A binder for this site has to suit two kinds of surface at once. One is a strand rich in oily side chains, whose backbone can also form hydrogen bonds. The other is a helix that mixes leucines with glutamine, lysine and asparagine, then runs into a loop near the end of the chain. Oily groups need close-fitting partners, while any polar group buried without a partner costs binding.

The target is an AMP-binding enzyme C-terminal domain-containing protein from Paenibacillaceae, and the binder is a nanobody. Every structure described here is a model, and every effect on binding is a computed estimate that no experiment has yet tested. Residues are numbered sequentially along each chain.

Target sequence: MMVIDSAVIGLSLPCEGERLVACVVLRDGGSLDLAQLQAFCEPSLARYKWPTQLFILDSLPRTVVDKVDKKQLRKQLFNLIPKS
Starting nanobody: QVQLQESGGGLVQPGGSLRLSCSASGSGFRPDTMGWYRQALGKQRELVANINSGGSIKYIDSVKGRFTISRDNAKNMVYLQMNSLKPEDTAVYFCNALLRSREYPGIYAPYWGQGTQVTVSS

The predicted pose of the binder on its target:
Amino acid sequence: MMVIDSAVIGLSLPCEGERLVACVVLRDGGSLDLAQLQAFCEPSLARYKWPTQLFILDSLPRTVVDKVDKKQLRKQLFNLIPKS
Amino acid sequence: QVQLQESGGGLVQPGGSLRLSCSASGSGFRPDTMGWYRQALGKQRELVANINSGGSIKYIDSVKGRFTISRDNAKNMVYLQMNSLKPEDTAVYFCNALLRSREYPGIYAPYWGQGTQVTVSS
Repeated sequence: MMVIDSAVIGLSLPCEGERLVACVVLRDGGSLDLAQLQAFCEPSLARYKWPTQLFILDSLPRTVVDKVDKKQLRKQLFNLIPKS
Repeated sequence: QVQLQESGGGLVQPGGSLRLSCSASGSGFRPDTMGWYRQALGKQRELVANINSGGSIKYIDSVKGRFTISRDNAKNMVYLQMNSLKPEDTAVYFCNALLRSREYPGIYAPYWGQGTQVTVSS
């Protein structure tokens, strides 16, 4: 398994509504593209639940209670998303 | 809406040459690294070559001396000159671009093209 940690978050974007994005941490030397990720989703999730963008991170931010810090994650991703 | 589009694939004889091109479209898209991967039938996608915005280049050993990657940052183009082609170079070649965060250097967004077929056979 090349994915060692993951999170899915929604981003509210102008003129687009909410974009679902996947954030993954990969095992050393791993690679993943969006099509591969969506193929993993296909048997288990309705299509509207599929992430439409993929980010690779060294680690996911965590709160003091060791849960994914989605607020910090959204902040980290905000400046990385190309504007249309 | 970032889109990557490959071109330049085709059928060639062993020893022949092809030049692949990839254009990246999208307002404000400035990738840090662009490159080429390939996937032969029944195999996993593998790196062929990449080039960062500063011009640093990496090739896999099997293509060194035969393939040359270059990029035009102003046009968001990356090229792969493929010389001395061999049957084992037959694959779908994918353009790749990485948008990397300056503020959070462990974070990047990979972008991929649809691929272009290169077939080397007599």

In the starting model, the nanobody's third loop, CDR3, did most of the work. Its Leu99 and Ser101 lay against target Leu80, and Tyr104 against target Gln76. Ile107 sat among target Leu57, Gln76 and Leu80. The backbones of Gly106 and Tyr108 hydrogen-bonded to those of target Asp58 and Ile56, and the Tyr108 ring also covered Ile56. Ala109 rested on target Phe55, and Pro110 on Leu54 and Ile56. From the framework, Arg45 formed a salt bridge with target Asp33, which Trp112 also touched.

Trial 1 made one change in CDR1, S27P. It was predicted to be tolerated, with binding about level, and the working design stayed as it was. Ser27 had no steady contact with the target, and neither did Pro27. A residue standing clear of the interface has little to lose there, which probably explains the flat result.

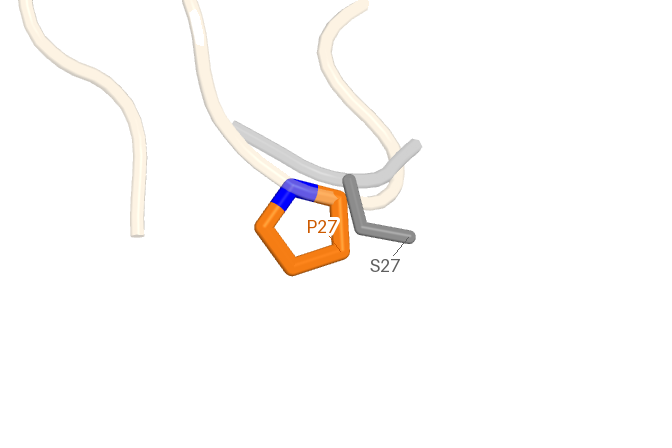
Close-up of S27P in the nanobody, old side chain gray and new one orange; target residues are blue in these views, but none is close enough to be drawn here. Throughout, dashed lines are the polar contacts of just the one model drawn; a bond that most other predictions lack is treated as absent in the text.

Trial 2 paired two CDR3 changes, Y104R and A109V. Together they were predicted to be damaging, and neither was kept. Tyr104 had rested on target Gln76 and Ala109 on target Phe55, but the model of the variant was too uncertain to show what replaced those contacts. One plausible factor is that Arg104 brought positive charge near target Lys75. The larger Val109 may have mattered too, and the trial cannot separate them.

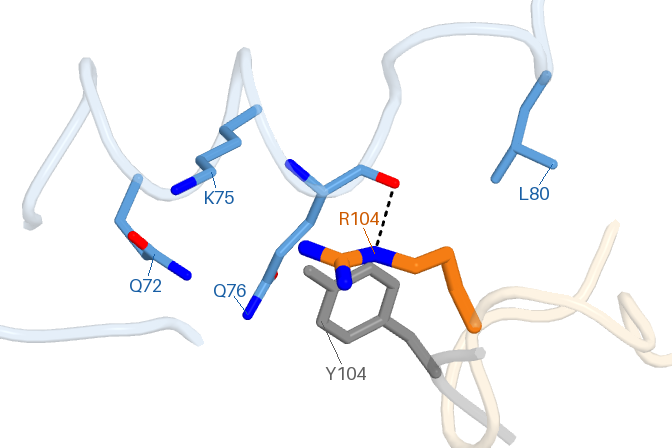
Close-up of Y104R, with target residues Gln72, Lys75, Gln76 and Leu80.

Trial 3 changed two more CDR3 residues, S101A and E103T. The pair was expected to be harmless, leaving computed binding about where it was, and the working design did not change. Ala101 kept the contact with target Leu80 that Ser101 had made. Glu103 had only grazed target Asn79, and Thr103 did not hold even that. The contact at 101 seems to need little more than a small side chain.

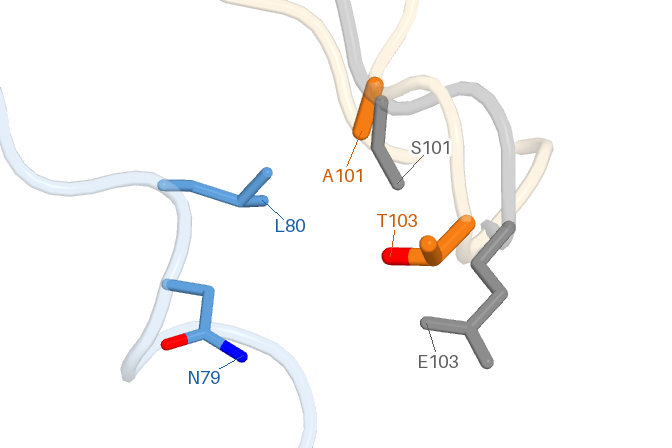
Close-up of S101A and E103T, with target residues Asn79 and Leu80.

Trial 4 combined L98I and Y108W, both in CDR3. The pair was predicted to be advantageous, and both changes were carried forward. Trp108 kept the backbone hydrogen bond to target Ile56 and still covered its side chain, while residue 98 had no steady target contact before or after. The whole pose shifted. Arg45 lost its salt bridge with target Asp33, and Pro110 let go of Leu54 and Ile56. In exchange, the nanobody's first residues came into play: Gln1 met target Lys83, and Val2 met Leu80 and hydrogen-bonded through its backbone to Ile81. The gain may owe more to this new footing than to either side chain, and the two changes were not tested apart.

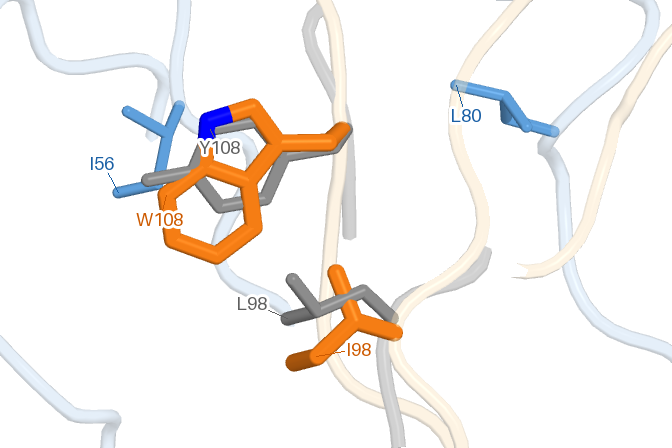
Close-up of L98I and Y108W, with target residues Ile56 and Leu80.

Trial 5 returned to CDR1 with S27Y. Computed binding went down sharply, and Ser27 was retained. In the shifted pose, Ser27 lay just within reach of target Asn79. No reliable arrangement emerged for Tyr27, so its contacts cannot be read. The likeliest reason is size, since a bulky ring had to fit where a small side chain had only brushed the target.

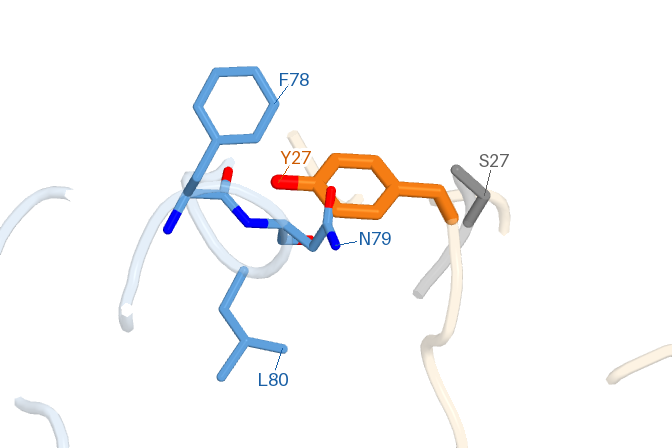
Close-up of S27Y, laid onto the pose of the design it was made from, with target residues Phe78, Asn79 and Leu80.

Trial 6 made a single change at the start of CDR3, L99I. It was expected to be a far weaker binder, and Leu99 stayed. Leu99 now touched target Leu80 only lightly, and the variant's pose was not dependable enough to compare. Leucine and isoleucine are equally oily and differ only in where they branch, so the contacts do not explain so large a loss.

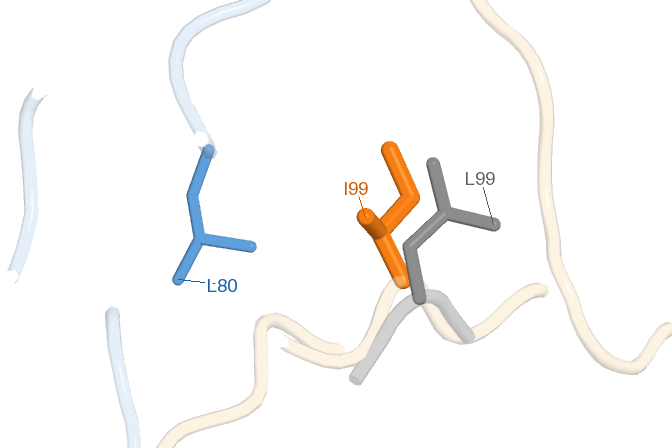
Close-up of L99I, with target residue Leu80.

Trial 7 placed a polar side chain in CDR1 with G28N. This was predicted to be very harmful, and the working design kept Gly28. Glycine had just reached target Asn79, and the model gave no trustworthy placement for Asn28. Glycine has no side chain, so the added bulk may have been hard to fit so close to the target.

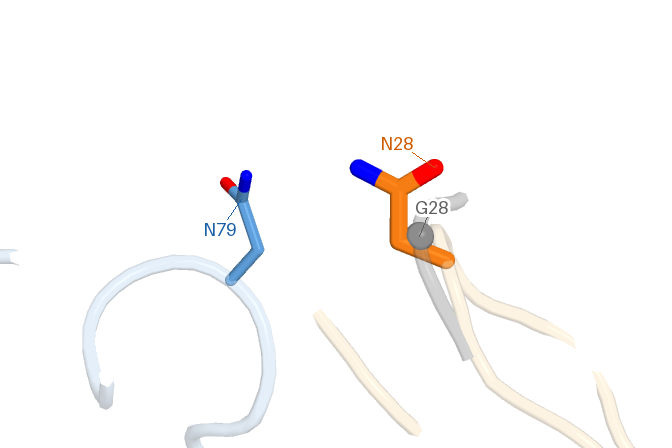
Close-up of G28N, with target residue Asn79.

Trial 8 changed neighbors in CDR3, I107S and W108L. The two together were predicted to reduce affinity severely, and both were dropped. Ile107 had been nestled among target Leu57, Gln76, Leu77 and Leu80, with Trp108 over Ile56. Contacts in the variant could not be assigned with any confidence. Serine is smaller and more polar than isoleucine, and leucine lacks an aromatic ring, so both changes plausibly weakened the oily contact. How much each contributed is unknown.

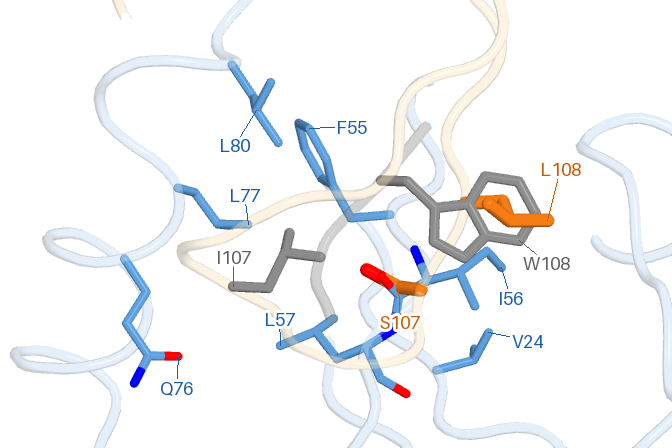
Close-up of I107S and W108L, laid onto the pose of the design they were made from, with target residues Val24, Phe55, Ile56, Leu57, Gln76, Leu77 and Leu80.

Trial 9 went the other way in size at the same CDR3 position, with I107W. Computed binding again fell a long way, and Ile107 remained. The model did not settle on a clear position for Trp107. Tryptophan is oily enough for this leucine-lined spot, so its bulk is the more likely problem.

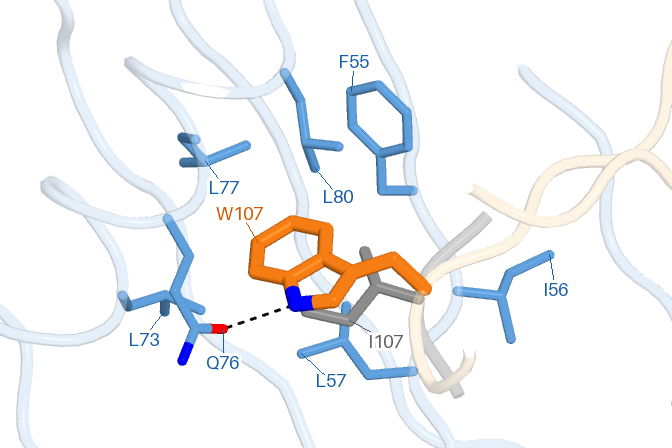
Close-up of I107W, with target residues Phe55, Ile56, Leu57, Leu73, Gln76, Leu77 and Leu80.

Trial 10 tested a smaller step there, I107V. It was expected to enhance affinity, and Val107 joined the working design. Valine kept touching target Leu57 and Leu80 but gave up the contacts with Gln76 and Leu77. Fewer contacts with a better prediction suggests that fit counted for more than reach: valine stays oily while taking up less room.

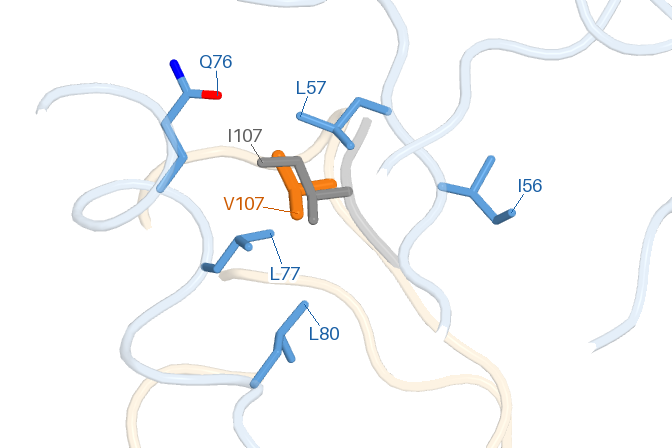
Close-up of I107V, with target residues Ile56, Leu57, Gln76, Leu77 and Leu80.

Trial 11 joined G106A and Y111F in CDR3. The combination was predicted to be severely damaging, and neither change was adopted. Gly106 had paired with target Asp58 through its backbone, whereas Ala106 merely lay against it. The Tyr111 side chain had hydrogen-bonded to the backbone of target Leu80 while resting on Pro82. Phe111 covered both residues but, without a hydroxyl, could not make that bond. Either loss could have contributed.

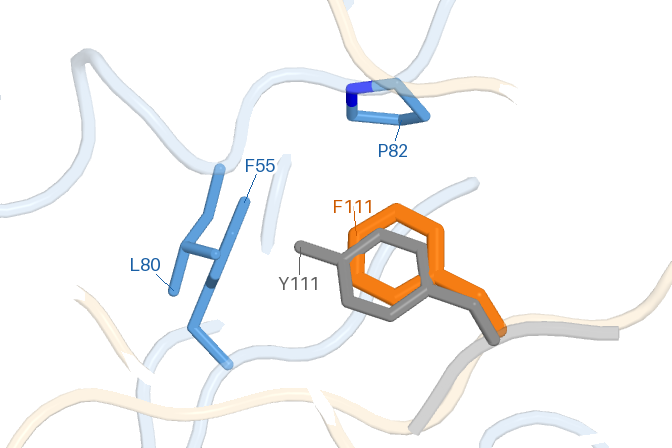
Close-up of Y111F, with target residues Phe55, Leu80 and Pro82.

Trial 12 put Y111F together with S27P from CDR1. Modelled binding dropped steeply, and the working design was left alone. The side-chain hydrogen bond to target Leu80 disappeared again, and Phe111 touched Leu80 but no longer Pro82. Gln3 also lost its contact with target Lys83. S27P had been neutral by itself in the starting design, which points toward Y111F, though the pose had changed since then.

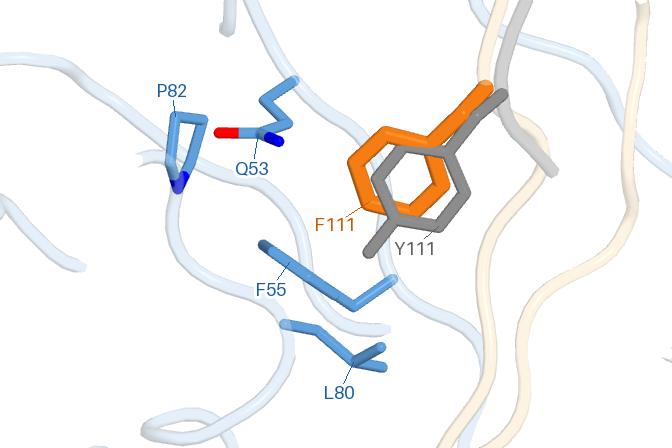
Close-up of Y111F, with target residues Gln53, Phe55, Leu80 and Pro82.

Trial 13 combined Y111F with Y104H, both in CDR3. The pair was expected to be a much weaker binder, and both tyrosines stayed. His104 still rested on target Gln76, as Tyr104 had. Phe111 lay on Leu80 and Pro82 without the hydrogen bond, and Val107 lost its hold on Leu80. The missing bond is again a reasonable suspect, but a part for His104 cannot be excluded.

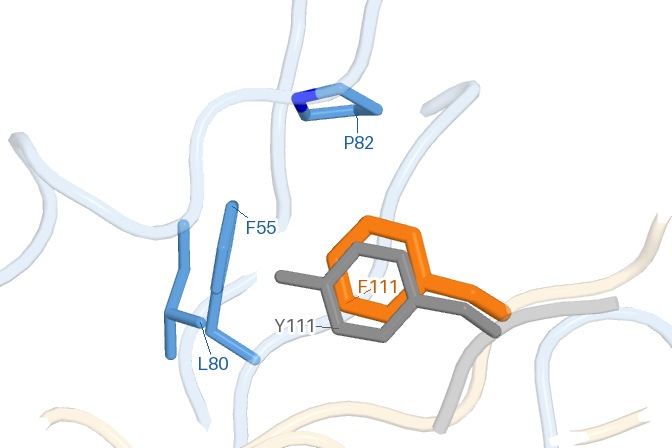
Close-up of Y111F, with target residues Phe55, Leu80 and Pro82.

Trial 14 repeated L99I, now with Val107 in place. It was predicted to be highly damaging here too, and Leu99 was kept. This time the pose was readable. Ile99 pressed more firmly on target Leu80, Pro110 reached Leu54, and Trp112 reached Asp33. Meanwhile Val2 lost Leu80 and its backbone hydrogen bonds to Ile81 and Lys83. Losing those bonds may account for the drop, although why so mild a change would cause it remains unclear.

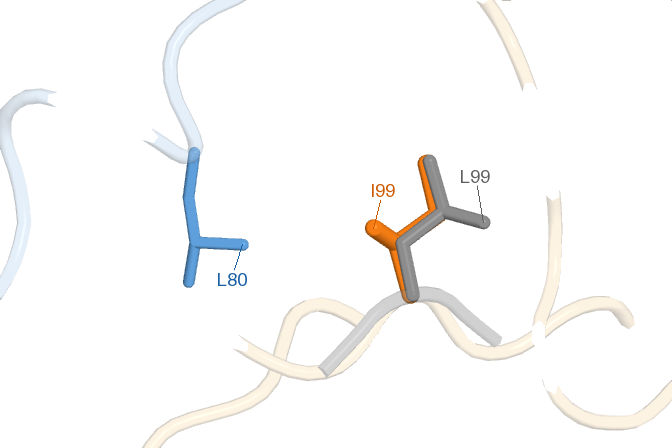
Close-up of L99I in the design carrying Val107, with target residue Leu80.

Trial 15 made one CDR3 change, G106D. Computed affinity fell heavily, and Gly106 stayed. The backbone hydrogen bond to target Asp58 survived, but the new side chain sat against that same aspartate. Two negative charges side by side repel, which is the probable reason.

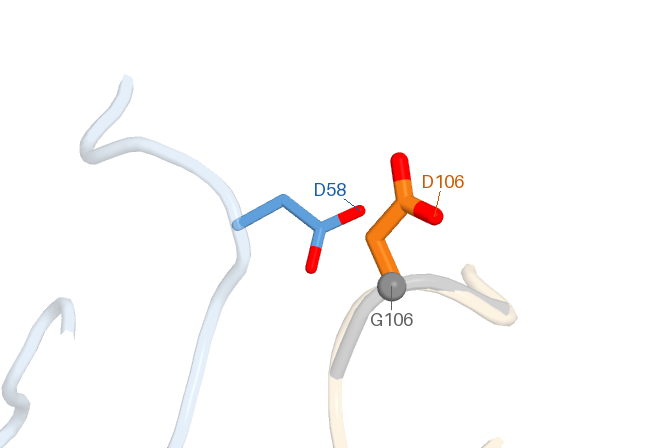
Close-up of G106D, with target residue Asp58.

Trial 16 changed two CDR3 residues, W108Y and P110G. Together they were predicted to be helpful, and both entered the working design. Tyr108 held the same backbone hydrogen bond and the same contact with target Ile56 as Trp108. Pro110 had only skimmed Leu54, and Gly110 made no steady contact. Val107 also let go of Leu80. The listed contacts do not account for the gain, nor show which change produced it.

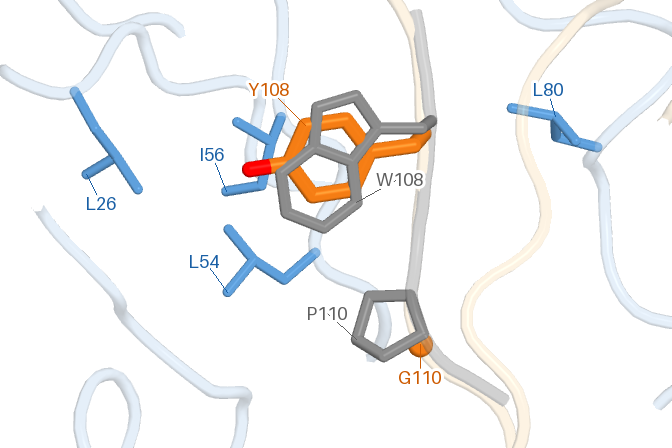
Close-up of W108Y and P110G, with target residues Leu26, Leu54, Ile56 and Leu80.

Trial 17 paired G28A in CDR1 with Y108F in CDR3. The result was predicted to be very harmful, and neither was accepted. Ala28 pressed on target Asn79, which Gly28 had only brushed, and Phe108 kept both of its predecessor's contacts with Ile56. The pose moved nonetheless. Added bulk at 28 or the missing hydroxyl at 108 could be to blame, and this trial cannot say which.

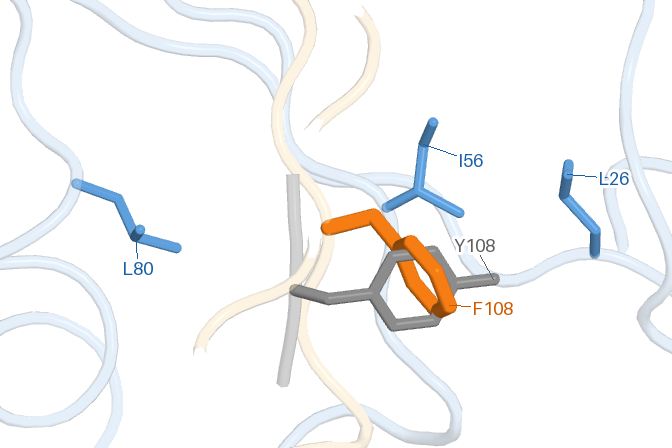
Close-up of Y108F, with target residues Leu26, Ile56 and Leu80.

The best design overall was therefore the one from trial 16. It differs from the start by L98I, I107V and P110G, with position 108 back to tyrosine, and is predicted to be a far stronger binder than the starting nanobody.

Final nanobody: QVQLQESGGGLVQPGGSLRLSCSASGSGFRPDTMGWYRQALGKQRELVANINSGGSIKYIDSVKGRFTISRDNAKNMVYLQMNSLKPEDTAVYFCNAILRSREYPGVYAGYWGQGTQVTVSS

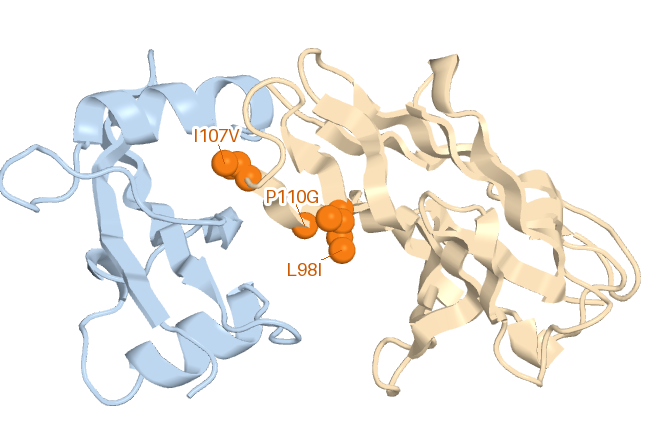
The whole final complex, with the target in pale blue, the nanobody in pale orange and the changed side chains as orange spheres.

For this target, the predictions favor a CDR3 that lies along the oily strand, backed by the nanobody's first residues near target Ile81 and Lys83. Position 107 wants a compact, oily side chain: valine did better than isoleucine, and tryptophan did far worse. Position 108 favors a large aromatic over target Ile56. Tyrosine and tryptophan both served, while phenylalanine and leucine appeared only in losing pairs. Tyrosine at 111 looks valuable for its side-chain hydrogen bond to the backbone of Leu80, since all three pairs that removed it fared far worse. Tyrosine at 104 is the safe choice beside Gln76, though its replacements were never tested alone.

Glycine is favored at 106, where negative charge next to target Asp58 should be avoided, and at 28, where asparagine was costly. Position 27 tolerated proline in the starting pose but not tyrosine in the later one. Leucine at 99 is best left alone, even though its contacts do not explain why. The benefits of isoleucine at 98 and glycine at 110 remain unproven, because each arrived with a change at 108.